# Antibody Fv design against a Cnuella takakiae helix-turn-helix protein

A glutamine near the end of a helix sits at the centre of this site, where the antibody's heavy and light chains meet over it. The target is a helix-turn-helix protein from Cnuella takakiae, possibly one domain of a larger protein, and the binder is a 220-residue Fv. All structures and binding effects here are model predictions, and experiments could tell a different story.

Target sequence: MNPNAEKIHFKDEASLKSIGQKIRAARKQNGLTIAALAFKCGVDDSQIGRMERGETNFTILSLLQVAHHLSTDPKELLP

Starting Fv: VH: EVQLQESGPSLVKPSQTLSLTCSVTGDSITSGQWSWIRKFPGNKLEYMGYINFSGKTLYHPSLKSRISITRDTSKNQHYLQLSSVTTEDTATYYCANLLKNYWGEGTLVTVSA VL: DIVLTQSPATLSVTPGDSVSLSCRASQSVEIVLHWYQQKSHESPRLLIKYASTLVSGIPSRFSGSGSGTDFTLSINSVETEDFGMYFCQQIQSDLDTFGGGTKLEIK

In silico complex, binder last:
């Protein structure tokens, strides 16, 4: 079996960057700093920063938590 | 249900100050970013600026010397003032929260002698 | 600041035609580009978020594509209710900006 078939598109760096760009845009439109969003989510600032830059493969629950505090439909954050 | 409603004079004389109120019900203006946008007779949109949850403002550079956006959190209202208006400021003015896709109905302000 | 240039300024079509509207940014806005429709006497209606995400309730004949500096709104088989103004908006910079708009009108 080919373990690379079809999986790359859901887990590649391009998808994480797209999600991150949407998170940053929604955060800025909420008028929140990275620190303020991190505080609302109960995580450190660097975690939010890495998510926004597409530098971490965060959990689905992390995404849902961020979307909640940004008053944004999490489906819109997905590619 | 969230509603945004613009109010103020529909006619303003040149050189005067245009003053509009955005009344928000169903959500608090102490959360997020609240904007003014205007549509000119030629159907062009201009983002004028915002006031955010902390009271910080940011204005379009072309308006920076004439625009003021303020708020009264106890009334859940934010305000637009545009000084020294000319006929070129005739437009439909909208208040909005763009992230949440909240738009007011818009109010036409005509600047005429 | 980021300038959005929309073309064409006016697009005359017959219902049933498929069309593409262009928005070009003066510098990269990544995917943080939205599309709006505005009909006479109405507030702007959000169609597409983040270059390509169709907003709930918007007909599937609308689609968006692009990233960076070049973006396209496509309407497959234009309907009579689709005539009006179309604007792109960027959210990448601290100050949002709108494009100059494209008027979609009946031929």
């Amino acid at each position: 079996m080919n373990p690379n078939a079809e999986k790359i598109h859901f887990k590649d760096e391009a998808s994480l960057k797209s999600i991150g760009q949407k998170i940053r845009a929604a955060r800025k439109q909420n008028g929140l700093t990275i620190a303020a969003l991190a505080f609302k989510c109960g995580v450190d600032d660097s975690q939010i920063g890495r998510m926004e830059r597409g530098e971490t493969n965060f959990t689905i629950l992390s995404l849902l938590q961020v979307a909640h505090h940004l008053s944004t439909d999490p489906k819109e954050l997905l590619p | 249900e969230v509603q945004l409603q613009e109010s103020g004079p529909s006619l303003v004389k040149p050189s005067q100050t245009l003053s509009l109120t955005c009344s928000v019900t169903g959500d608090s203006i102490t959360s997020g970013q609240w904007s003014w946008i205007r549509k000119f007779p030629g159907n062009k949109l201009e983002y004028m600026g915002y006031i955010n949850f902390s009271g910080k403002t940011l204005y379009h550079p072309s308006l920076k010397s004439r625009i003021s956006i303020t708020r009264d959190t106890s009334k859940n209202q934010h305000y637009l003032q545009l000084s020294s208006v000319t006929t070129e400021d005739t437009a439909t003015y909208y208040c909005a929260n763009l992230l949440k896709n909240y738009w007011g109905e818009g109010t036409l302000v005509t600047v005429s002698a | 600041d980021i300038v959005l240039t929309q073309s064409p300024a006016t697009l005359s079509v017959t219902p049933g035609d498929s069309v593409s509207l262009s928005c070009r940014a003066s510098q990269s806005v990544e995917i943080v580009l939205h599309w709006y429709q505005q009909k006479s006497h109405e507030s702007p209606r959000l169609l597409i978020k983040y270059a390509s995400t169709l907003v709930s309730g918007i007909p599937s004949r609308f689609s968006g594509s692009g990233s960076g500096t070049d973006f396209t709104l496509s309407i497959n088989s234009v309907e009579t209710e689709d005539f009006g103004m179309y604007f792109c908006q960027q959210i990448q910079s601290d100050l949002d900006t709108f494009g100059g708009g494209t008027k979609l009108e009946i031929k």

Residues are numbered sequentially along each chain, not by an antibody scheme, and binder residues are marked heavy or light. The central glutamine, target Q29, is initially met by heavy Q33, heavy L99 and light I91. Light CDR-L1 lies along the helix at target S18, Q21, K22 and A25, while heavy F53 covers the following loop at target G31 and L32. Light D94 forms a salt bridge with target K28, and light K49 forms another with target E76. Each trial mutates the template, meaning the best design so far.

1. Heavy L99V leaves predicted binding about the same. The CDR-H3 leucine rests against target A26, Q29 and N30, whereas the shorter valine reaches only Q29. Elsewhere, light D96 gains a hydrogen bond to target Q29. Either that bond offsets the lost packing or the leucine's extra reach contributes little. The starting design remains the template.

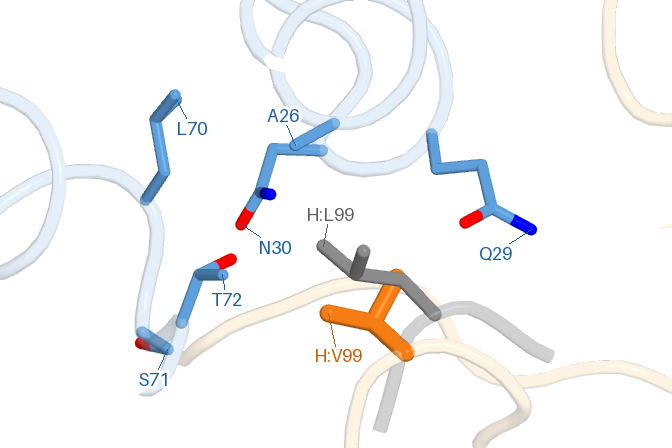
Heavy L99V near target A26, Q29, N30 and L70, with the old side chain in gray, the new one in orange and target residues in blue. These views use one predicted model apiece and draw its polar contacts as dashes; the text follows the consensus of the predictions, so the two can differ.

2. Heavy L99N with light Q92R is predicted to boost binding. The asparagine gives up contact with target A26 and N30, stays against Q29 and hydrogen bonds to the backbone of target L70. An amide plausibly suits this polar spot better than a hydrocarbon. In CDR-L3, the arginine loses the glutamine's backbone hydrogen bond to target K28 and brings a like charge near that lysine, which is no obvious advantage. Light I91 also gains contact with target A25, and light D96 bonds to Q29. The credit cannot be divided between the mutations, and both enter the template.

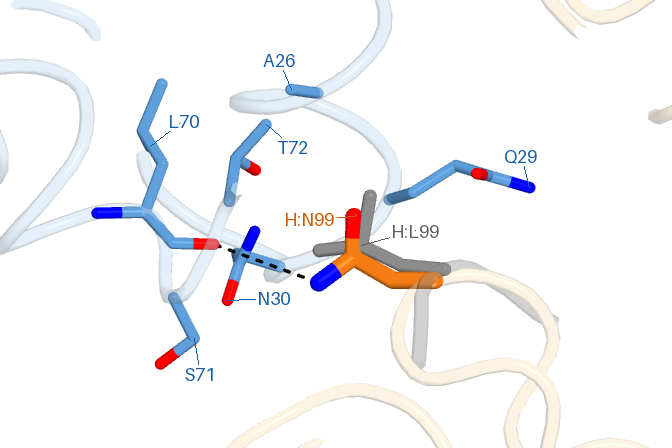
Heavy L99N beside target Q29, N30 and L70.

3. Heavy L98Q with light Y50E gives a far poorer predicted binder. In the template, heavy L98 only grazes target Q29, while light Y50 in CDR-L2 lies against target K22. The variant has no reliable binding pose, so its contacts cannot be read. A glutamate might seem a natural partner for lysine, but it removes a broad aromatic surface and adds negative charge near target E76. Either mutation could be responsible, and neither is kept.

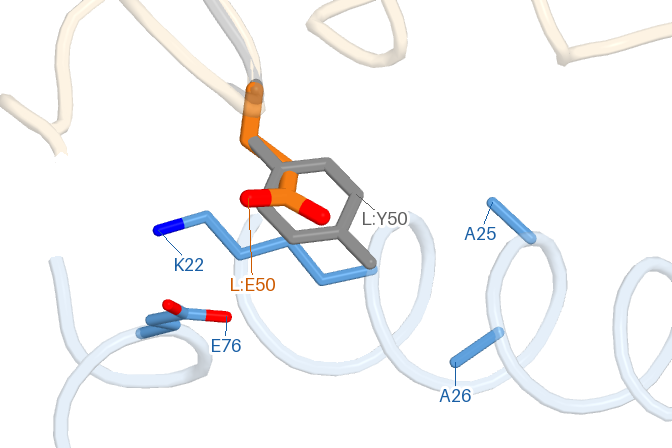
Light Y50E overlaid on the template's pose, with target K22, A25, A26 and E76.

4. Heavy K100Y is predicted to diminish binding. The CDR-H3 lysine makes only glancing contact with target S71, whereas tyrosine both rests against it and hydrogen bonds to it. New bonds also join heavy N99 to target N30 and the light S93 backbone to target K28, and light R92 is no longer close to K28. However, light I91 loses target A25 and light D96 loses its bond to Q29. The ring may win its local contacts by shifting the fit of CDR-L3. The template keeps lysine.

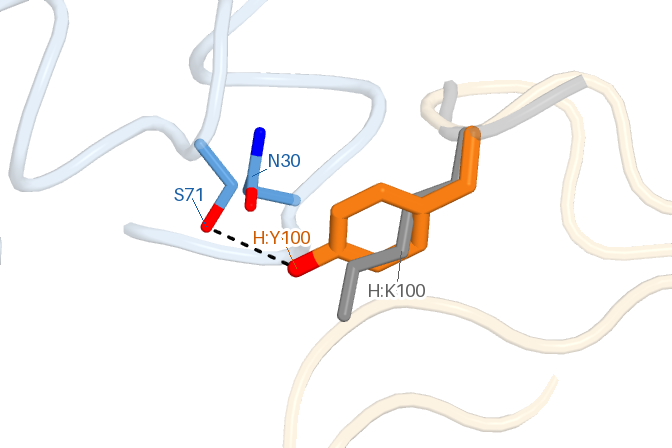
Heavy K100Y next to target N30 and S71.

5. Light Y50N with light R92D is predicted to diminish binding sharply. The template has the tyrosine against target K22 and the arginine near the like charge of target K28. Aspartate could in principle turn that repulsion into attraction, but the model cannot place this variant with confidence. Loss of the tyrosine is a feature shared with trial 3, although the second mutation again prevents a firm assignment. Both are dropped.

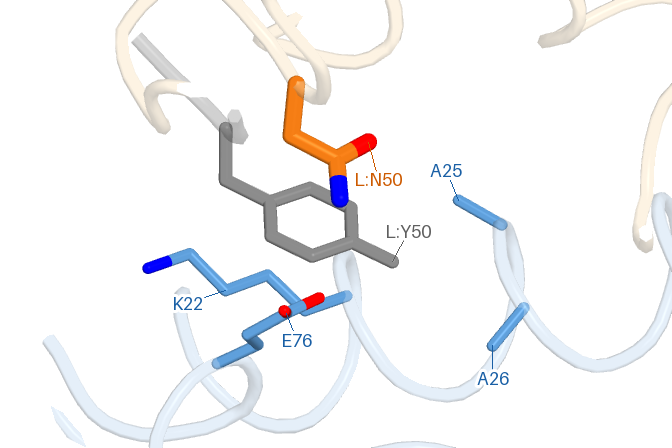
Light Y50N among target K22, A25, A26 and E76.

6. Light Y50R alone makes a much poorer predicted binder. The tyrosine's contact with target K22 gives way to a complex with no dependable pose, and this time the effect belongs to one position. Arginine would put positive charge beside the lysine, but the acidic and neutral replacements also appear in poor variants. The common explanation is probably loss of the ring, whose flat face suits the hydrocarbon stretch of a lysine side chain. Tyrosine stays.

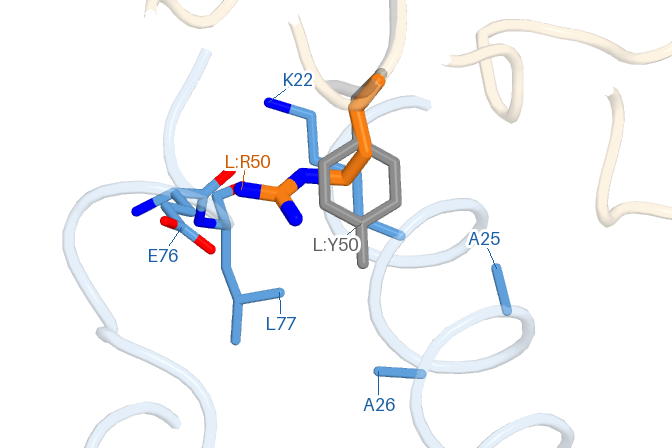
Light Y50R overlaid on the template's pose, near target K22, A26, E76 and L77.

7. With heavy F53Y and light D94Q, the Fv is a far poorer predicted binder. Before the change, the CDR-H2 phenylalanine covers target G31 and L32, and the CDR-L3 aspartate pairs with target K28. Afterwards, the pose is too uncertain to interpret. One mutation adds a hydroxyl to a ring, while the other removes the charge needed for a salt bridge. The latter is the likelier cause on chemical grounds, though this trial cannot separate them. The template is unchanged.

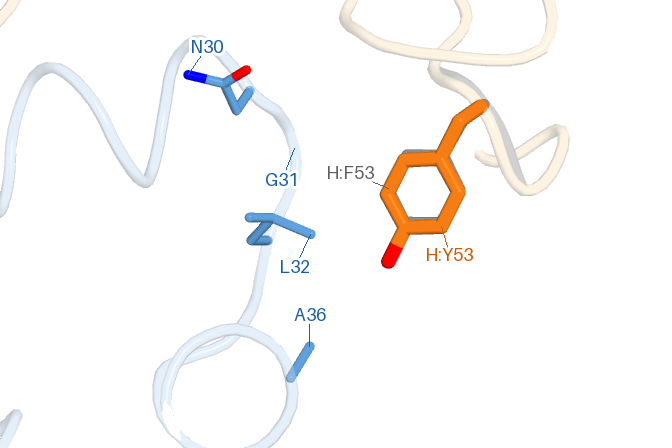
Heavy F53Y alongside target N30, G31, L32 and A36.

8. Heavy L98R with light K49R is predicted to diminish binding greatly. Heavy L98 has only a marginal contact with target Q29, but the framework residue light K49 both lies against target E76 and forms a salt bridge with it. No trustworthy pose emerges for the variant. Arginine preserves the charge at light 49 with a bulkier tip, and at heavy 98 it replaces a hydrophobic side chain that may support the loop. The cause is unresolved, and neither mutation is retained.

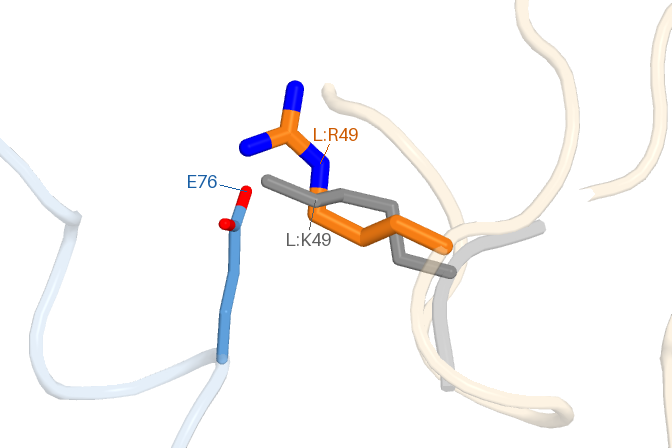
Light K49R overlaid on the template's pose, beside target E76.

9. Heavy N52Y yields a poorer predicted binder. The CDR-H2 asparagine just brushes target G31, and tyrosine makes fuller contact with it. Meanwhile, light D96 loses its hydrogen bond to target Q29. Glycine leaves the target backbone exposed, which may suit a small polar neighbour better than a large ring. Asparagine remains in the template.

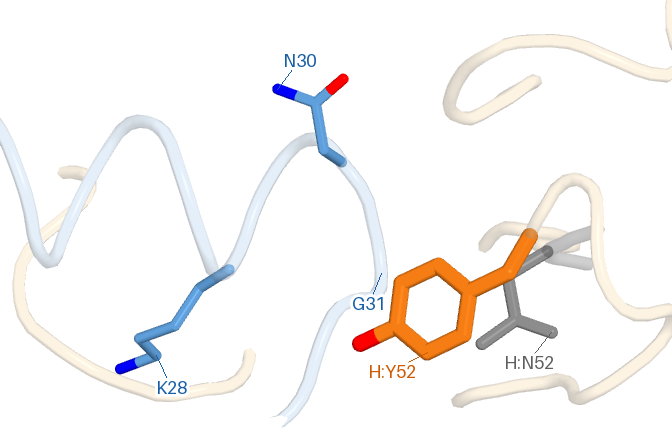
Heavy N52Y near target K28, N30 and G31.

10. Light I91L makes little difference to predicted binding. The CDR-L3 isoleucine touches target A25 and Q29, while leucine keeps only Q29. The side chains are equally large and similarly hydrophobic, so the position seems to tolerate different branching as long as Q29 stays covered. The template retains isoleucine.

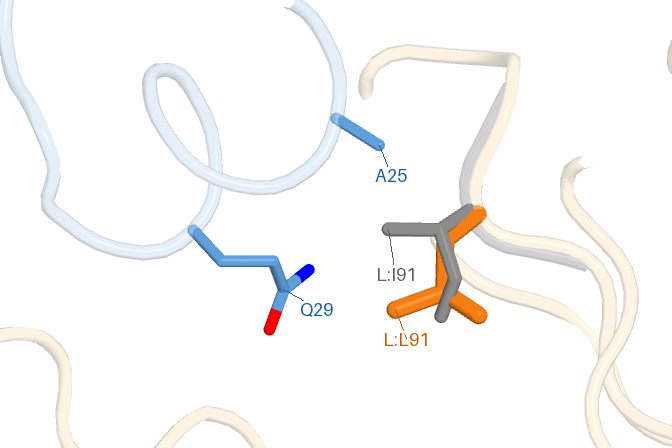
Light I91L with target A25 and Q29.

11. Predicted binding is essentially unchanged by heavy Q33P. The CDR-H1 glutamine lies against target Q29, whereas proline contacts N30 instead. Light Y50 gains contact with target E76, and light D96 loses its bond to Q29. A long polar side chain thus appears unnecessary at heavy 33, and the light D96 bond can evidently be lost without a net cost. Proline is not adopted.

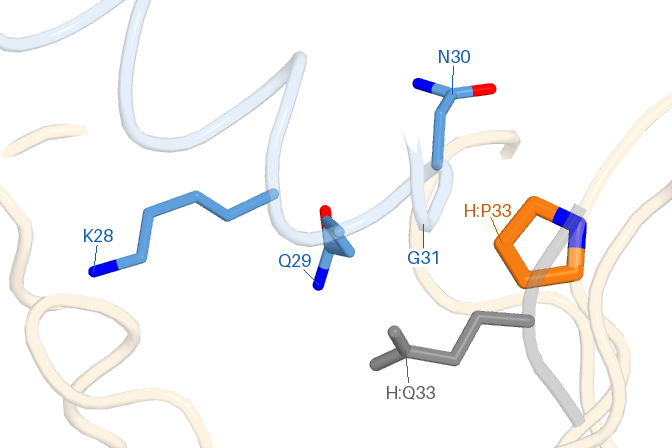
Heavy Q33P facing target K28, Q29, N30 and G31.

12. Heavy F53Y on its own is predicted to boost binding. The ring stays against target L32 but leaves G31, and heavy N99 gains a hydrogen bond to target N30. No bond to the new hydroxyl is seen, so the benefit may come from a small adjustment in how the heavy chain sits. This result also points to light D94Q, and the salt bridge it removes, as the likely problem in trial 7. Heavy Y53 joins the template.

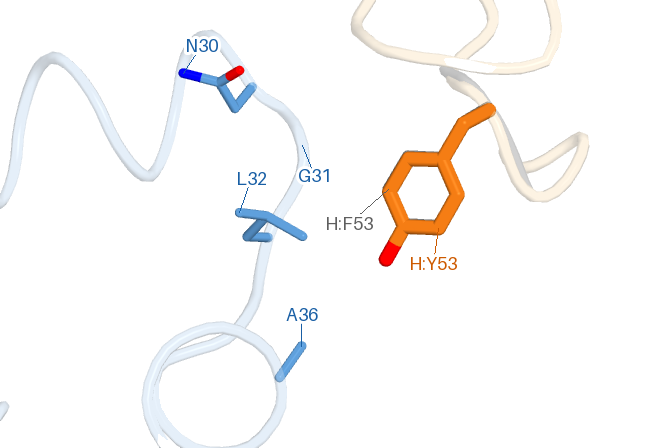
Heavy F53Y by target N30, G31, L32 and A36.

13. Heavy Q33A with heavy K56S gives a far better predicted binder. In the current template the glutamine touches target Q29 and N30, and alanine keeps only N30. Heavy Y50 now settles against target G31, and heavy N99 adds packing against N30. Neither lysine nor serine at heavy 56 has a stable target contact. A smaller residue at heavy 33 plausibly lets its neighbours approach the end of the helix, but removing a positive charge at heavy 56 could also help indirectly. Both mutations are carried forward.

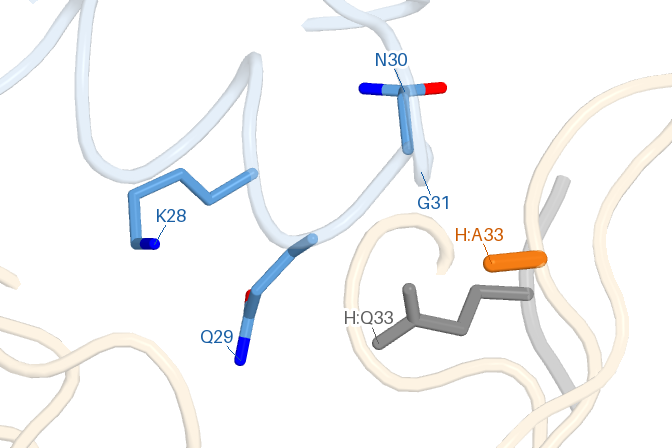
Heavy Q33A opposite target K28, Q29, N30 and G31.

14. Heavy A33N is predicted to diminish binding. Alanine touches only target N30, while asparagine contacts Q29, N30 and G31 and hydrogen bonds to the Q29 backbone. The added contacts do not account for the decline. One possibility is that fitting and desolvating an amide in this space costs more than its bond returns. The template keeps alanine.

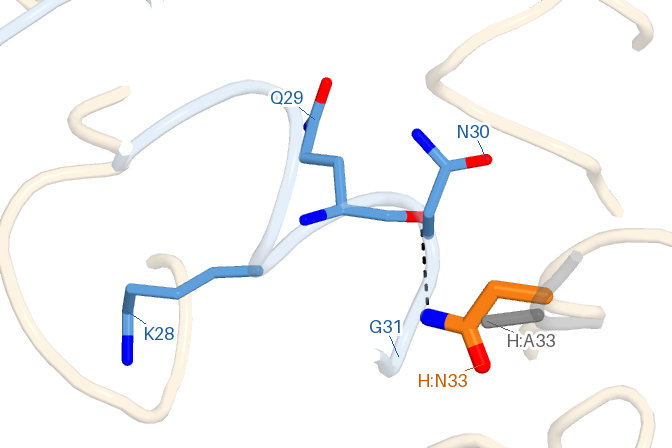
Heavy A33N against target K28, Q29, N30 and G31.

15. Light Y50D produces a much poorer predicted binder. Aspartate still touches target K22, as tyrosine does, but forms no salt bridge with it. The adjacent light K49 loses its packing against target E76, while light I31 gains a backbone hydrogen bond to target Q21. With both charges now tested alone at light 50, the ring's size and shape seem to matter more than charge pairing. The mutation is discarded.

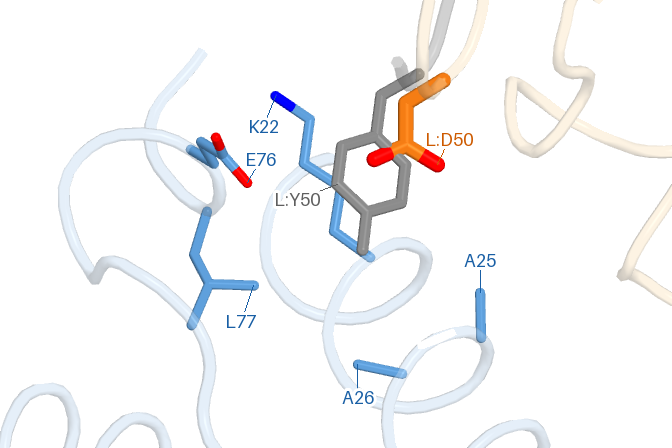
Light Y50D near target K22, A26, E76 and L77.

16. Heavy L98V with light I31S is predicted to diminish binding. Valine makes firmer contact with target Q29 than leucine does, and light Y50 gains contact with target E76. In CDR-L1, however, isoleucine spans target S18, Q21 and K22, whereas serine scarcely reaches Q21. Losing that hydrophobic cover over the helix is the more evident cost, although the mutations are not tested separately. Neither is kept.

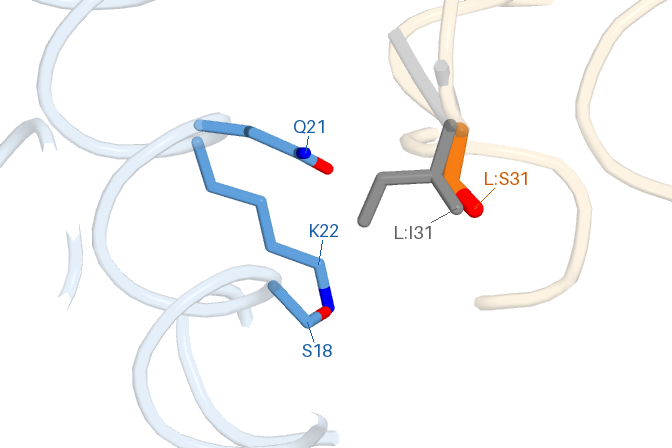
Light I31S beside target S18, Q21 and K22.

17. Light Y50T with light R92Q is a poorer predicted binder. Threonine maintains contact with target K22, but light K49 again loses its packing against E76, and light I31 gains a backbone bond to Q21. In this template, light R92 makes a backbone hydrogen bond to target R24 despite their like charges, and the return to glutamine moves that bond to K28. The pattern around light 50 resembles trial 15, suggesting that the missing ring contributes, though the reversion may too. The template stands.

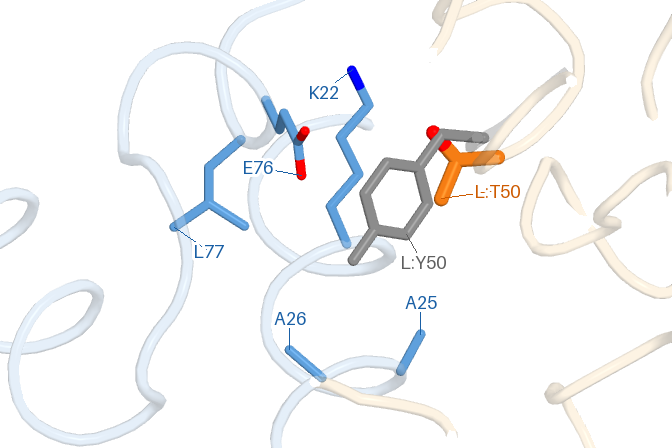
Light Y50T with target K22, A26, E76 and L77.

18. Heavy G32Q with heavy A33K is predicted to diminish binding severely. Glycine at heavy 32 skims target N30, and glutamine adds only a faint contact with S71. The lysine extends beyond alanine's contact with N30 to Q29 and G31, and hydrogen bonds to the target K28 backbone. Heavy Y50 loses G31 and heavy N99 loses its packing against N30, undoing the contacts gained in trial 13. Light R92 also loses its bond to target R24 and comes close to the like charge of K28. Added bulk in CDR-H1 probably pushes the neighbours away, and both mutations are dropped.

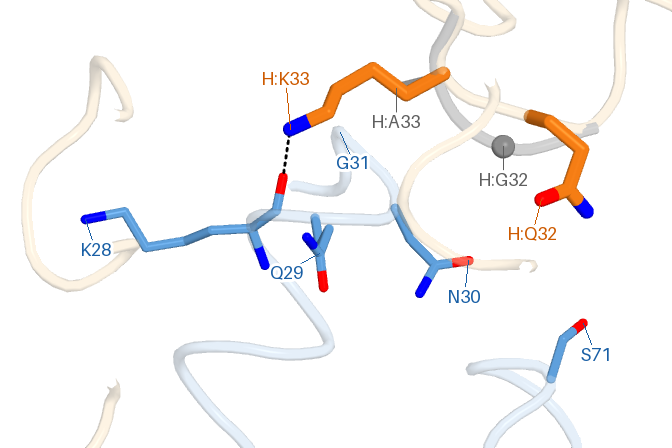
Heavy A33K and heavy G32Q with target K28, Q29, N30, G31 and S71.

The best design overall comes from trial 13 and carries heavy Q33A, F53Y, K56S and L99N together with light Q92R. It is a far better predicted binder than the starting Fv, and its interface is modelled with confidence.

Final Fv: VH: EVQLQESGPSLVKPSQTLSLTCSVTGDSITSGAWSWIRKFPGNKLEYMGYINYSGSTLYHPSLKSRISITRDTSKNQHYLQLSSVTTEDTATYYCANLNKNYWGEGTLVTVSA VL: DIVLTQSPATLSVTPGDSVSLSCRASQSVEIVLHWYQQKSHESPRLLIKYASTLVSGIPSRFSGSGSGTDFTLSINSVETEDFGMYFCQQIRSDLDTFGGGTKLEIK

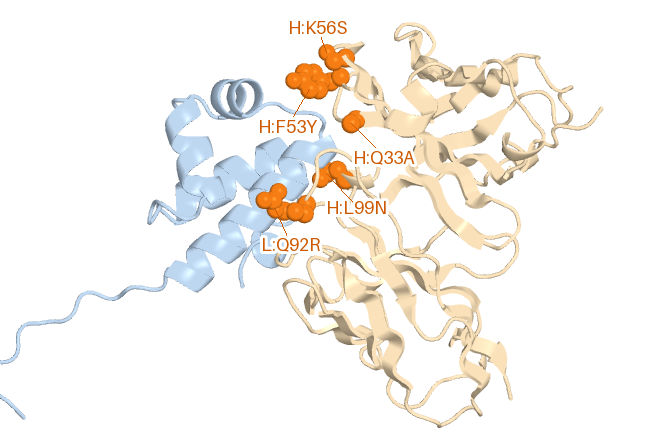
The final complex, with the target in pale blue, the binder in pale orange and the side chains that differ from the start as orange spheres.

Along the target helix, the predictions favor hydrophobic cover from the light chain: isoleucine at light 31 over S18, Q21 and K22, and isoleucine or leucine at light 91 against Q29. The clearest preference is for tyrosine at light 50 against target K22, since every replacement tried occurs in a poorer predicted binder. The salt bridges from light D94 to target K28 and from light K49 to target E76 look worth preserving, although both positions are only altered in paired mutations.

At the helix end and the following loop, the predictions favor a close heavy-chain fit. Alanine at heavy 33 sits against target N30, asparagine at heavy 52 bonds to the G31 backbone, and tyrosines at heavy 50 and 53 cover G31 and L32. Asparagine at heavy 99 bonds to target N30 and the L70 backbone. Heavy S56 and light R92 belong to the best design, but their separate value is unknown. The predictions argue against larger polar residues at heavy 33, tyrosine at heavy 52 or 100, and giving up the light 50 ring for a charge. At this site, a side chain can gain contacts of its own and still lower predicted binding, so each mutation is best judged together with what happens to its neighbours.